Interviewer: The target is a Bola-like protein from Basidiomycota: MSDSAAASGSGSITASIKHKLTSSLQPTKLEVRNDSAKHAHHAAMVAQGGGSGETHFFVEITSPAFEGKTQIARHRQINTLLSDEFDRGLHALSIRARTPAEQAKAEAAAVP

The starting binder is a nanobody: QVQLQESGGGLVQAGGSLRLSCAASGHTFSLAVMGWFRQAPGKEREFVGAIRLFDDRTSYADSVKDRFTISRDNAKNTVYLEMNNLKPEDTAVYYCAATEALLREPRPESDYNYWGQGTQVTVSS

Backbone model:
């Protein structure tokens, strides 16, 4: 992993996650958040150079492709889609994966 | 929010067996990995083993490989640690841990968000 690999440039893990999820799942909502800074003290201590800066991500994704799938099945699908990214330094991926109906329900429940 | 509760600890003779249980409650369908860690007196907490919930793939620390087995019961949201051929050096407080993140490597404890209170295992010689 390289210190210069943070969120910019060609081949970044952030860009690769966005590309693969968009092309494979055609989401109606996609947020890819780099949470590596919340874990930087561990990565920096282990890596001796401040870490890669692209190790911990949160993904929020809404897609009709998840219709009829359990959360376990959605996790399995995303793990398979991003196997190369795990090989390239993605360490931890937190996922919120919803169908459009689930997303609409969650948004309606959040309105005061 | 997820709560974890370990059970099954106790005193056992060297060469004996114990089975620990970790019951998860709350928002458990979001969990991706569950694992076991242990801490002996005066030592840092160390990884014992973990199970990836979407395919039941397990991994273990070298020191317990071939003696410990992790399994789970999906209907009860419970993970088990079966410990066989126990040795005095296995004496520790055993902690159940869980995370909602898919992990490349389950060994670092910093990747786990939820922790149980721990259960004491004492192996007498």
């Amino acid at each position: 992993m390289s210190d210069s690999a943070a969120a910019s440039g060609s081949g970044s893990i952030t860009a690769s996650i966005k590309h693969k999820l968009t092309s494979s799942l055609q989401p109606t909502k996609l947020e890819v958040r780099n949470d590596s800074a919340k874990h930087a003290h561990h990565a920096a201590m282990v890596a001796q150079g401040g870490g890669s800066g692209e190790t911990h991500f949160f993904v929020e994704i809404t897609s009709p492709a998840f219709e009829g799938k359990t959360q376990i099945a959605r996790h399995r699908q995303i793990n398979t889609l991003l196997s190369d990214e795990f090989d390239r330094g993605l360490h931890a991926l937190s996922i919120r994966a919803r169908t459009p109906a689930e997303q609409a329900k969650a948004e309606a429940a959040a309105v005061p | 929010q997820v709560q974890l509760q370990e059970s099954g600890g106790g005193l056992v003779q060297a060469g004996g067996s114990l089975r620990l249980s970790c019951a998860a409650s709350g928002h458990t369908f979001s969990l991706a990995v569950m694992g076991w860690f242990r801490q002996a007196p005066g030592k840092e907490r160390e990884f014992v083993g973990a199970i990836r919930l979407f395919d039941d793939r397990t991994s273990y620390a070298d020191s317990v490989k071939d003696r410990f087995t992790i399994s789970r019961d999906n209907a009860k949201n419970t993970v088990y640690l079966e410990m066989n051929n126990l040795k005095p050096e296995d004496t520790a407080v055993y902690y159940c841990a869980a995370t909602e993140a898919l992990l490349r490597e389950p060994r670092p404890e910093s990747d786990y968000n939820y922790w149980g209170q721990g259960t004491q295992v004492t192996v007498s010689s």

Where do they meet?

Designer: At a target surface combining helical residues such as Q71, H75, R76 and N79, a strand from A92 to I95, and loop residue H91. Numbering runs sequentially along each chain, without an antibody scheme. All structures and binding outcomes here are computed, not measured.

Interviewer: The starting design is our baseline. Its A101, in CDR3, rests against target S94. Judge A to L at position 101: does predicted binding drop?

Designer: Yes, sharply. The model finds no reliable pose. Leucine may be hard to accommodate beside the strand in this particular binder.

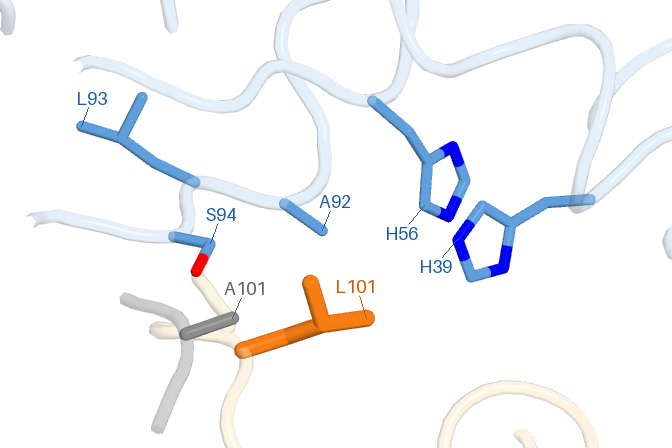
A to L at position 101 near target A92, L93 and S94, with the old side chain gray, the new one orange and target residues blue. Throughout, dashed lines are the polar contacts of just the one model drawn; only those that persist from model to model count as bonds in the text.

Interviewer: Binder L102 lies against target H75, N79, L93 and I95, and its backbone hydrogen-bonds to that of L93. Rate L to F at position 102.

Designer: Very harmful, the prediction says, with no convincing complex. A rigid ring probably cannot fit where leucine nestles between helix and strand.

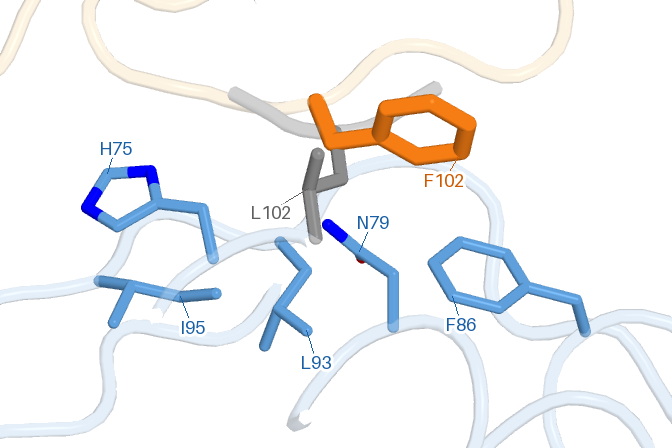
L to F at position 102, with target H75, N79, L93 and I95.

Interviewer: In CDR2, F54 touches target R76 and N79, with a backbone hydrogen bond to R76. What does F to Y at position 54, plus A to W at position 101 beside target S94, do to the interaction?

Designer: It is predicted to loosen greatly, leaving the pose uncertain. Tryptophan's bulk is a plausible cause, but the edits aren't separated.

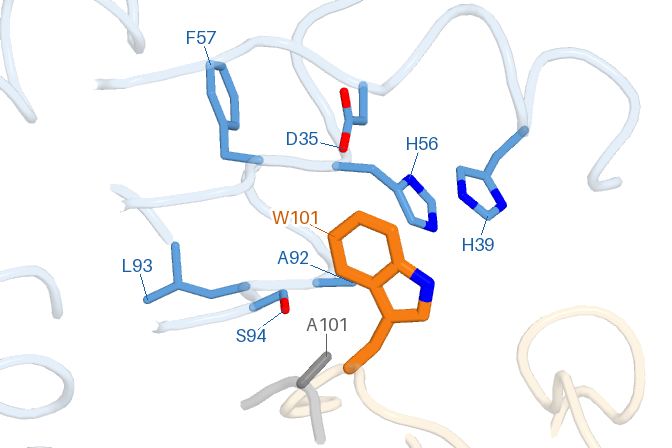
A to W at position 101, with target H56, A92 and S94.

Interviewer: S30, in CDR1, grazes target H75. Binder R104 contacts target F86 and H91 and hydrogen-bonds to both backbones. With S to F at position 30 and R to H at position 104, does predicted binding drop?

Designer: No, it climbs, making this the baseline. F30 meets target Q71 and R96, and binder E100 gains a salt bridge to R96. H104 keeps both contacts and the H91 backbone bond, losing the bond to F86. Added surface at 30 may help, though neither edit is isolated.

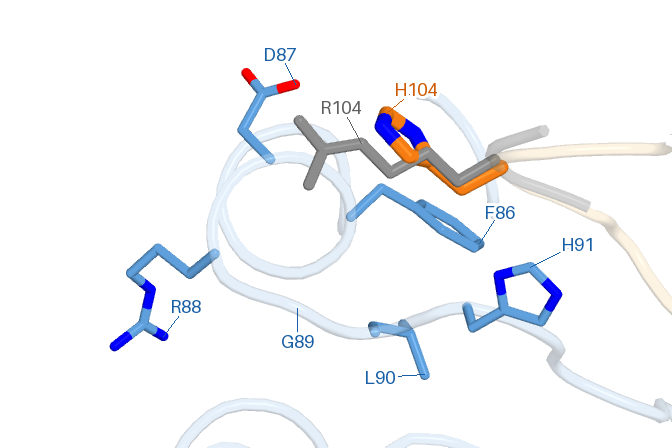
R to H at position 104, with target F86 and H91.

Interviewer: Binder L31 only brushes target H75. Rate L to F at position 31.

Designer: Beneficial, by prediction, and it is carried forward. F31 has no consistent target contact, so the effect seems indirect. Binder F30 trades target R96 for I72 and H75, while binder L102 gains target F86 and binder F54 loses target I72.

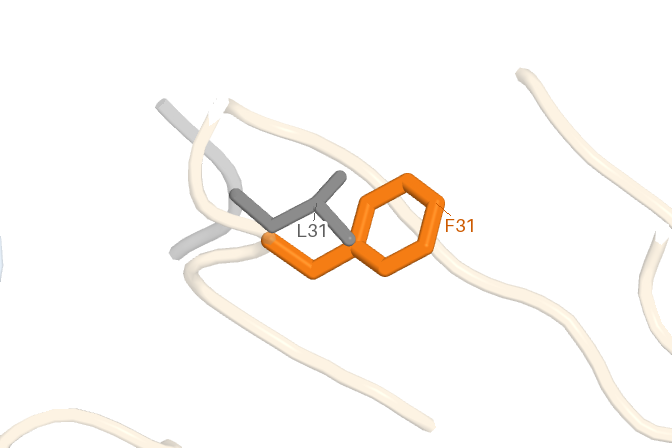
L to F at position 31, with no target residue near enough to draw.

Interviewer: Binder F30 now covers target Q71, I72 and H75, and L102 still sits between helix and strand. Say what F to S at position 30 with L to F at position 102 does.

Designer: The modelled interaction loosens drastically, with no dependable pose. F102 has already done that alone, so we learn little about serine.

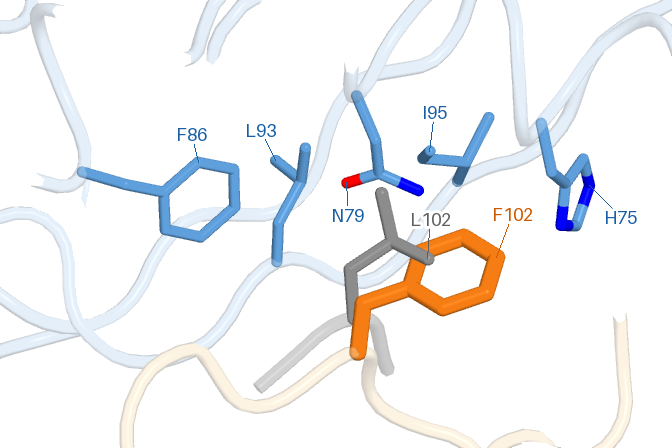
L to F at position 102, with target H75, F86 and L93.

Interviewer: In CDR3, E105 touches target H91, and D111 hydrogen-bonds to target H56 and H91. Judge E to K at position 105 with D to G at position 111: does binding drop?

Designer: Yes, steeply in the prediction, and no clear pose emerges. Removing two acids and adding a positive charge probably suits these histidines poorly, though either edit could be responsible.

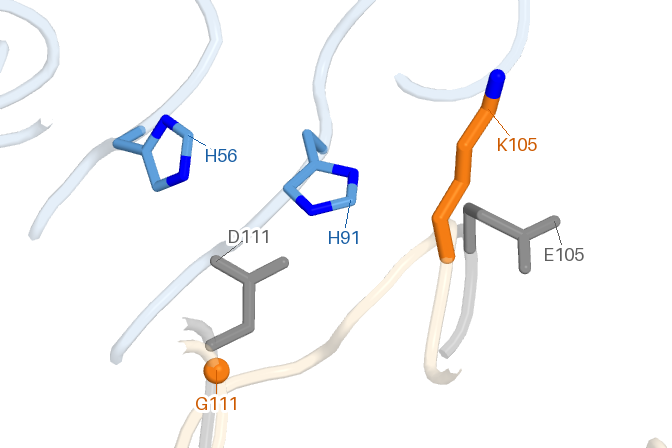
E to K at position 105 and D to G at position 111, with target H56 and H91.

Interviewer: Binder L103 rests on target A92, and binder P108 on target H91. Rate L to F at position 103 with P to H at position 108.

Designer: Severely harmful, most likely, as the model cannot place the binder confidently. The phenyl ring might crowd the strand, or losing proline might relax the loop's shape.

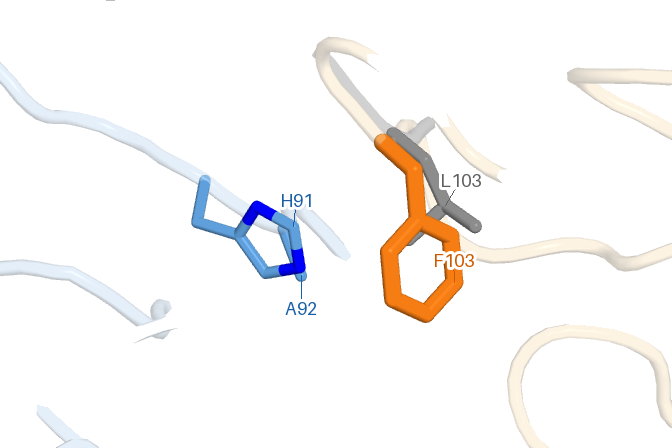
L to F at position 103, with target H91 and A92.

Interviewer: Back to binder D111 and its bonds to target H56 and H91. What does D to E at position 111 do?

Designer: It loosens the predicted interaction greatly. Yet glutamate keeps both bonds and adds one to target H42, so the contacts don't explain it. Perhaps the extra carbon strains the loop.

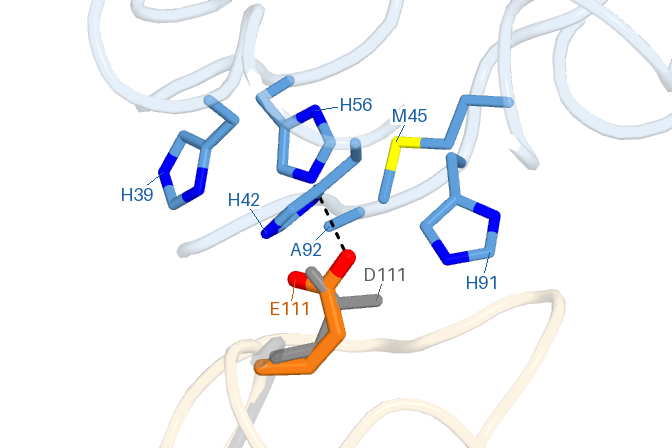
D to E at position 111, with target H42, H56 and H91.

Interviewer: Binder L102 bridges helix and strand, and L103 touches target A92. With L to I at position 102 and L to K at position 103, does predicted binding drop?

Designer: Yes, a long way, and the pose shifts. I102 keeps the backbone bond to target L93 but no longer packs against it, while K103 still touches A92. Binder H104 loses its hold on target H91, and binder D111 its bond to target H56. Either the altered branching or the new charge may unseat the loop.

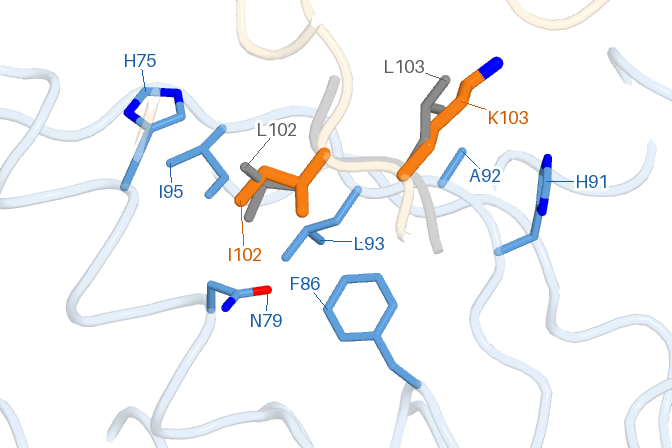
L to I at position 102 and L to K at position 103, with target H91, A92 and L93.

Interviewer: Binder A101 still lies against target S94. Rate A to T at position 101.

Designer: Harmful, the model suggests, though less dramatically. Threonine touches target A92 and L93 and hydrogen-bonds to S94, while binder D111 loses its bond to target H56. The added contacts bring no benefit, and the reason is unclear.

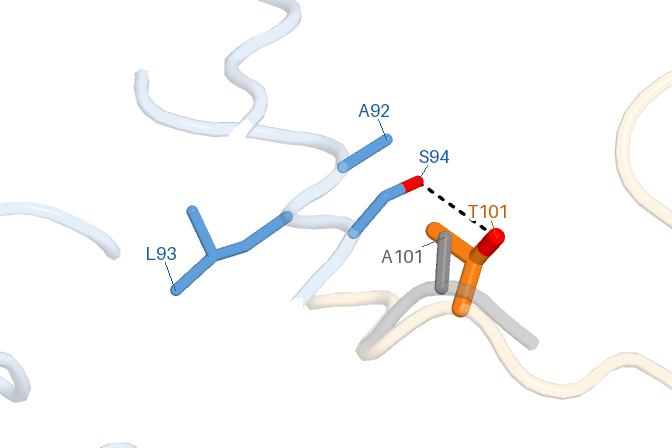
A to T at position 101, with target A92, L93 and S94.

Interviewer: Binder F54 sits against target R76 and N79. Say what F to Y at position 54 does alone.

Designer: It tightens the predicted interaction and joins the baseline. Tyrosine keeps those contacts and the backbone bond to R76, and adds target H75. A ring with a polar tip plausibly suits this polar helix face. Binder A101 eases off target S94 and binder D111 loses its H56 bond, so that bond looks dispensable. Suspicion in the earlier pairing now falls on W101.

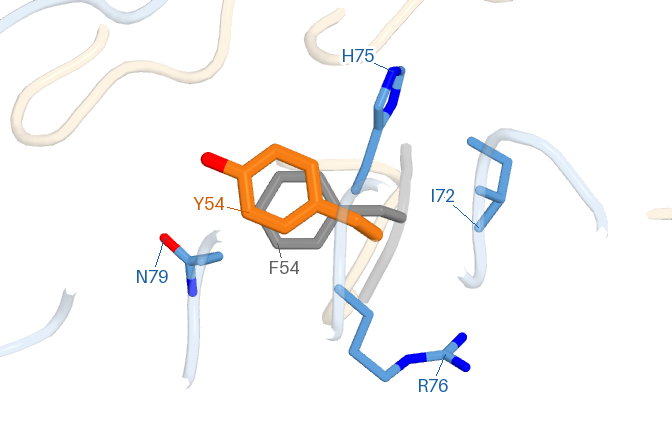
F to Y at position 54, with target H75, R76 and N79.

Interviewer: Binder F29 now lacks steady target contact, and A101 only skims target L93 and S94. Judge F to E at position 29 with A to L at position 101: does binding drop?

Designer: No, it climbs in the prediction, and both edits stay. E29 just reaches target Q71, L101 packs against target S94, and binder L102 loses target F86. The same leucine was very harmful in the starting design, so context matters. Intervening edits may have made room, or E29 may supply the gain.

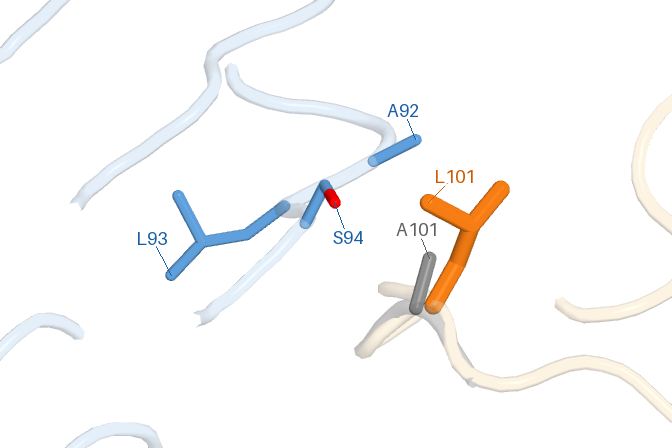
A to L at position 101, with target A92, L93 and S94.

Interviewer: A32, in CDR1, makes glancing contact with target H75. Rate A to Q at position 32.

Designer: Strongly harmful, by prediction, with no trustworthy pose. Despite alanine's slight contact, there may be no space for a longer polar side chain.

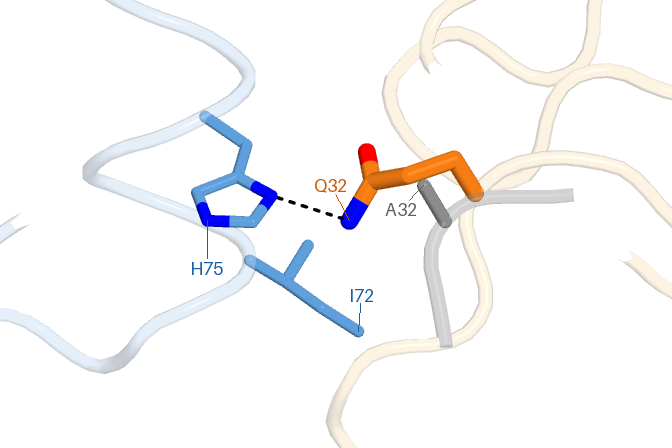
A to Q at position 32, with target I72 and H75.

Interviewer: Binder F30 now packs only against target Q71. What does F to R at position 30 do?

Designer: Nothing notable; the modelled interaction holds, and the baseline keeps F30. Arginine also meets Q71, though its charge comes near target R96. Its long side chain may substitute for the ring's packing.

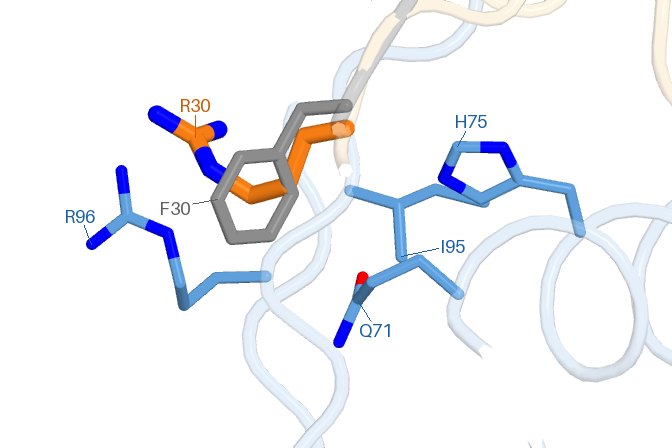
F to R at position 30, with target Q71 and R96.

Interviewer: Binder Y54 covers target H75, R76 and N79. With Y to G at position 54, does predicted binding drop?

Designer: Yes, heavily, and the pose becomes unreliable. Glycine removes the ring and frees the backbone, probably costing an anchor on the helix.

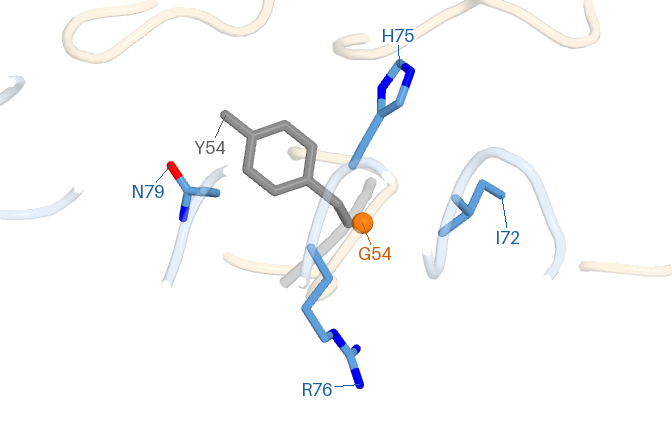
Y to G at position 54, with target H75, R76 and N79.

Interviewer: R52, in CDR2, hardly touches target N79. Binder H104 contacts target F86 and pairs backbones with target H91. Rate R to K at position 52 with H to R at position 104.

Designer: Neutral, most likely, so the baseline stands. In the model, K52 has no lasting contact, while R104 packs against F86 and H91 and keeps the backbone bond. That shared bond may be why either residue serves.

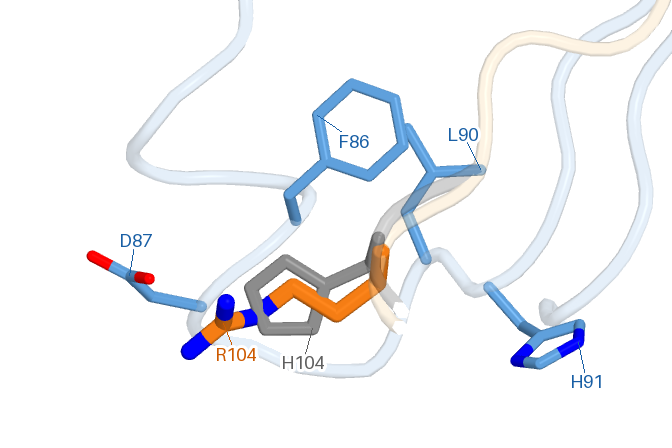
H to R at position 104, with target F86 and H91.

Interviewer: In this baseline, binder L102 touches target H75, N79, L93 and I95. Say what L to F at position 102 does here.

Designer: The predicted interaction loosens greatly, again without a credible pose. The surrounding edits apparently create no room for the ring.

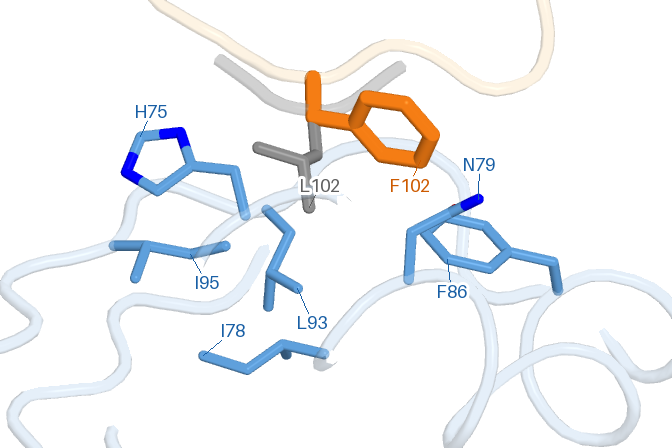
L to F at position 102, with target H75, N79, L93 and I95.

Interviewer: S110, in CDR3, hydrogen-bonds to target H42. Judge S to Y at position 110: does predicted binding drop?

Designer: No, it holds steady, and the baseline keeps serine. Tyrosine swaps the bond for packing against target H42 and A44, seemingly an even trade.

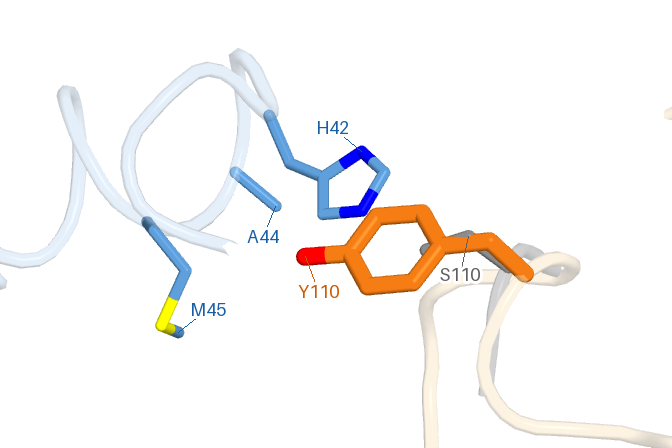
S to Y at position 110, with target H42 and A44.

Interviewer: Which design is best overall?

Designer: The one carrying E29, F30, F31, Y54, L101 and H104, with a confidently modelled interface and far better predicted binding than the start: QVQLQESGGGLVQAGGSLRLSCAASGHTEFFAVMGWFRQAPGKEREFVGAIRLYDDRTSYADSVKDRFTISRDNAKNTVYLEMNNLKPEDTAVYYCAATELLLHEPRPESDYNYWGQGTQVTVSS

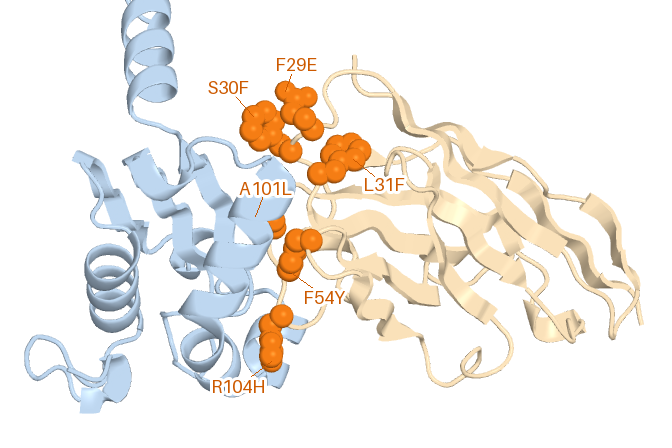
The final complex, with the target pale blue, the binder pale orange and side chains differing from the start as orange spheres.

Interviewer: What does this target want from a binder?

Designer: The predictions favor a CDR3 that pairs backbones with target L93 and H91, through binder positions 102 and 104. Leucine suits the space between helix and strand at 102, and histidine or arginine serves at 104. They favor an aromatic at binder 54, preferably tyrosine, against target H75, R76 and N79, and a short acid at binder 111 for target H91.

Binder L103 and P108 are worth keeping, though they change only in paired edits. Binder position 30 accepts phenylalanine or arginine against target Q71, and 110 accepts serine or tyrosine. Phenylalanine at 31 seems to help indirectly, while leucine at 101 depends on context.

The predictions argue against phenylalanine at binder 102, glycine at 54, glutamine at 32, threonine at 101 and glutamate at 111. Those last two show that an extra hydrogen bond can accompany weaker predicted binding.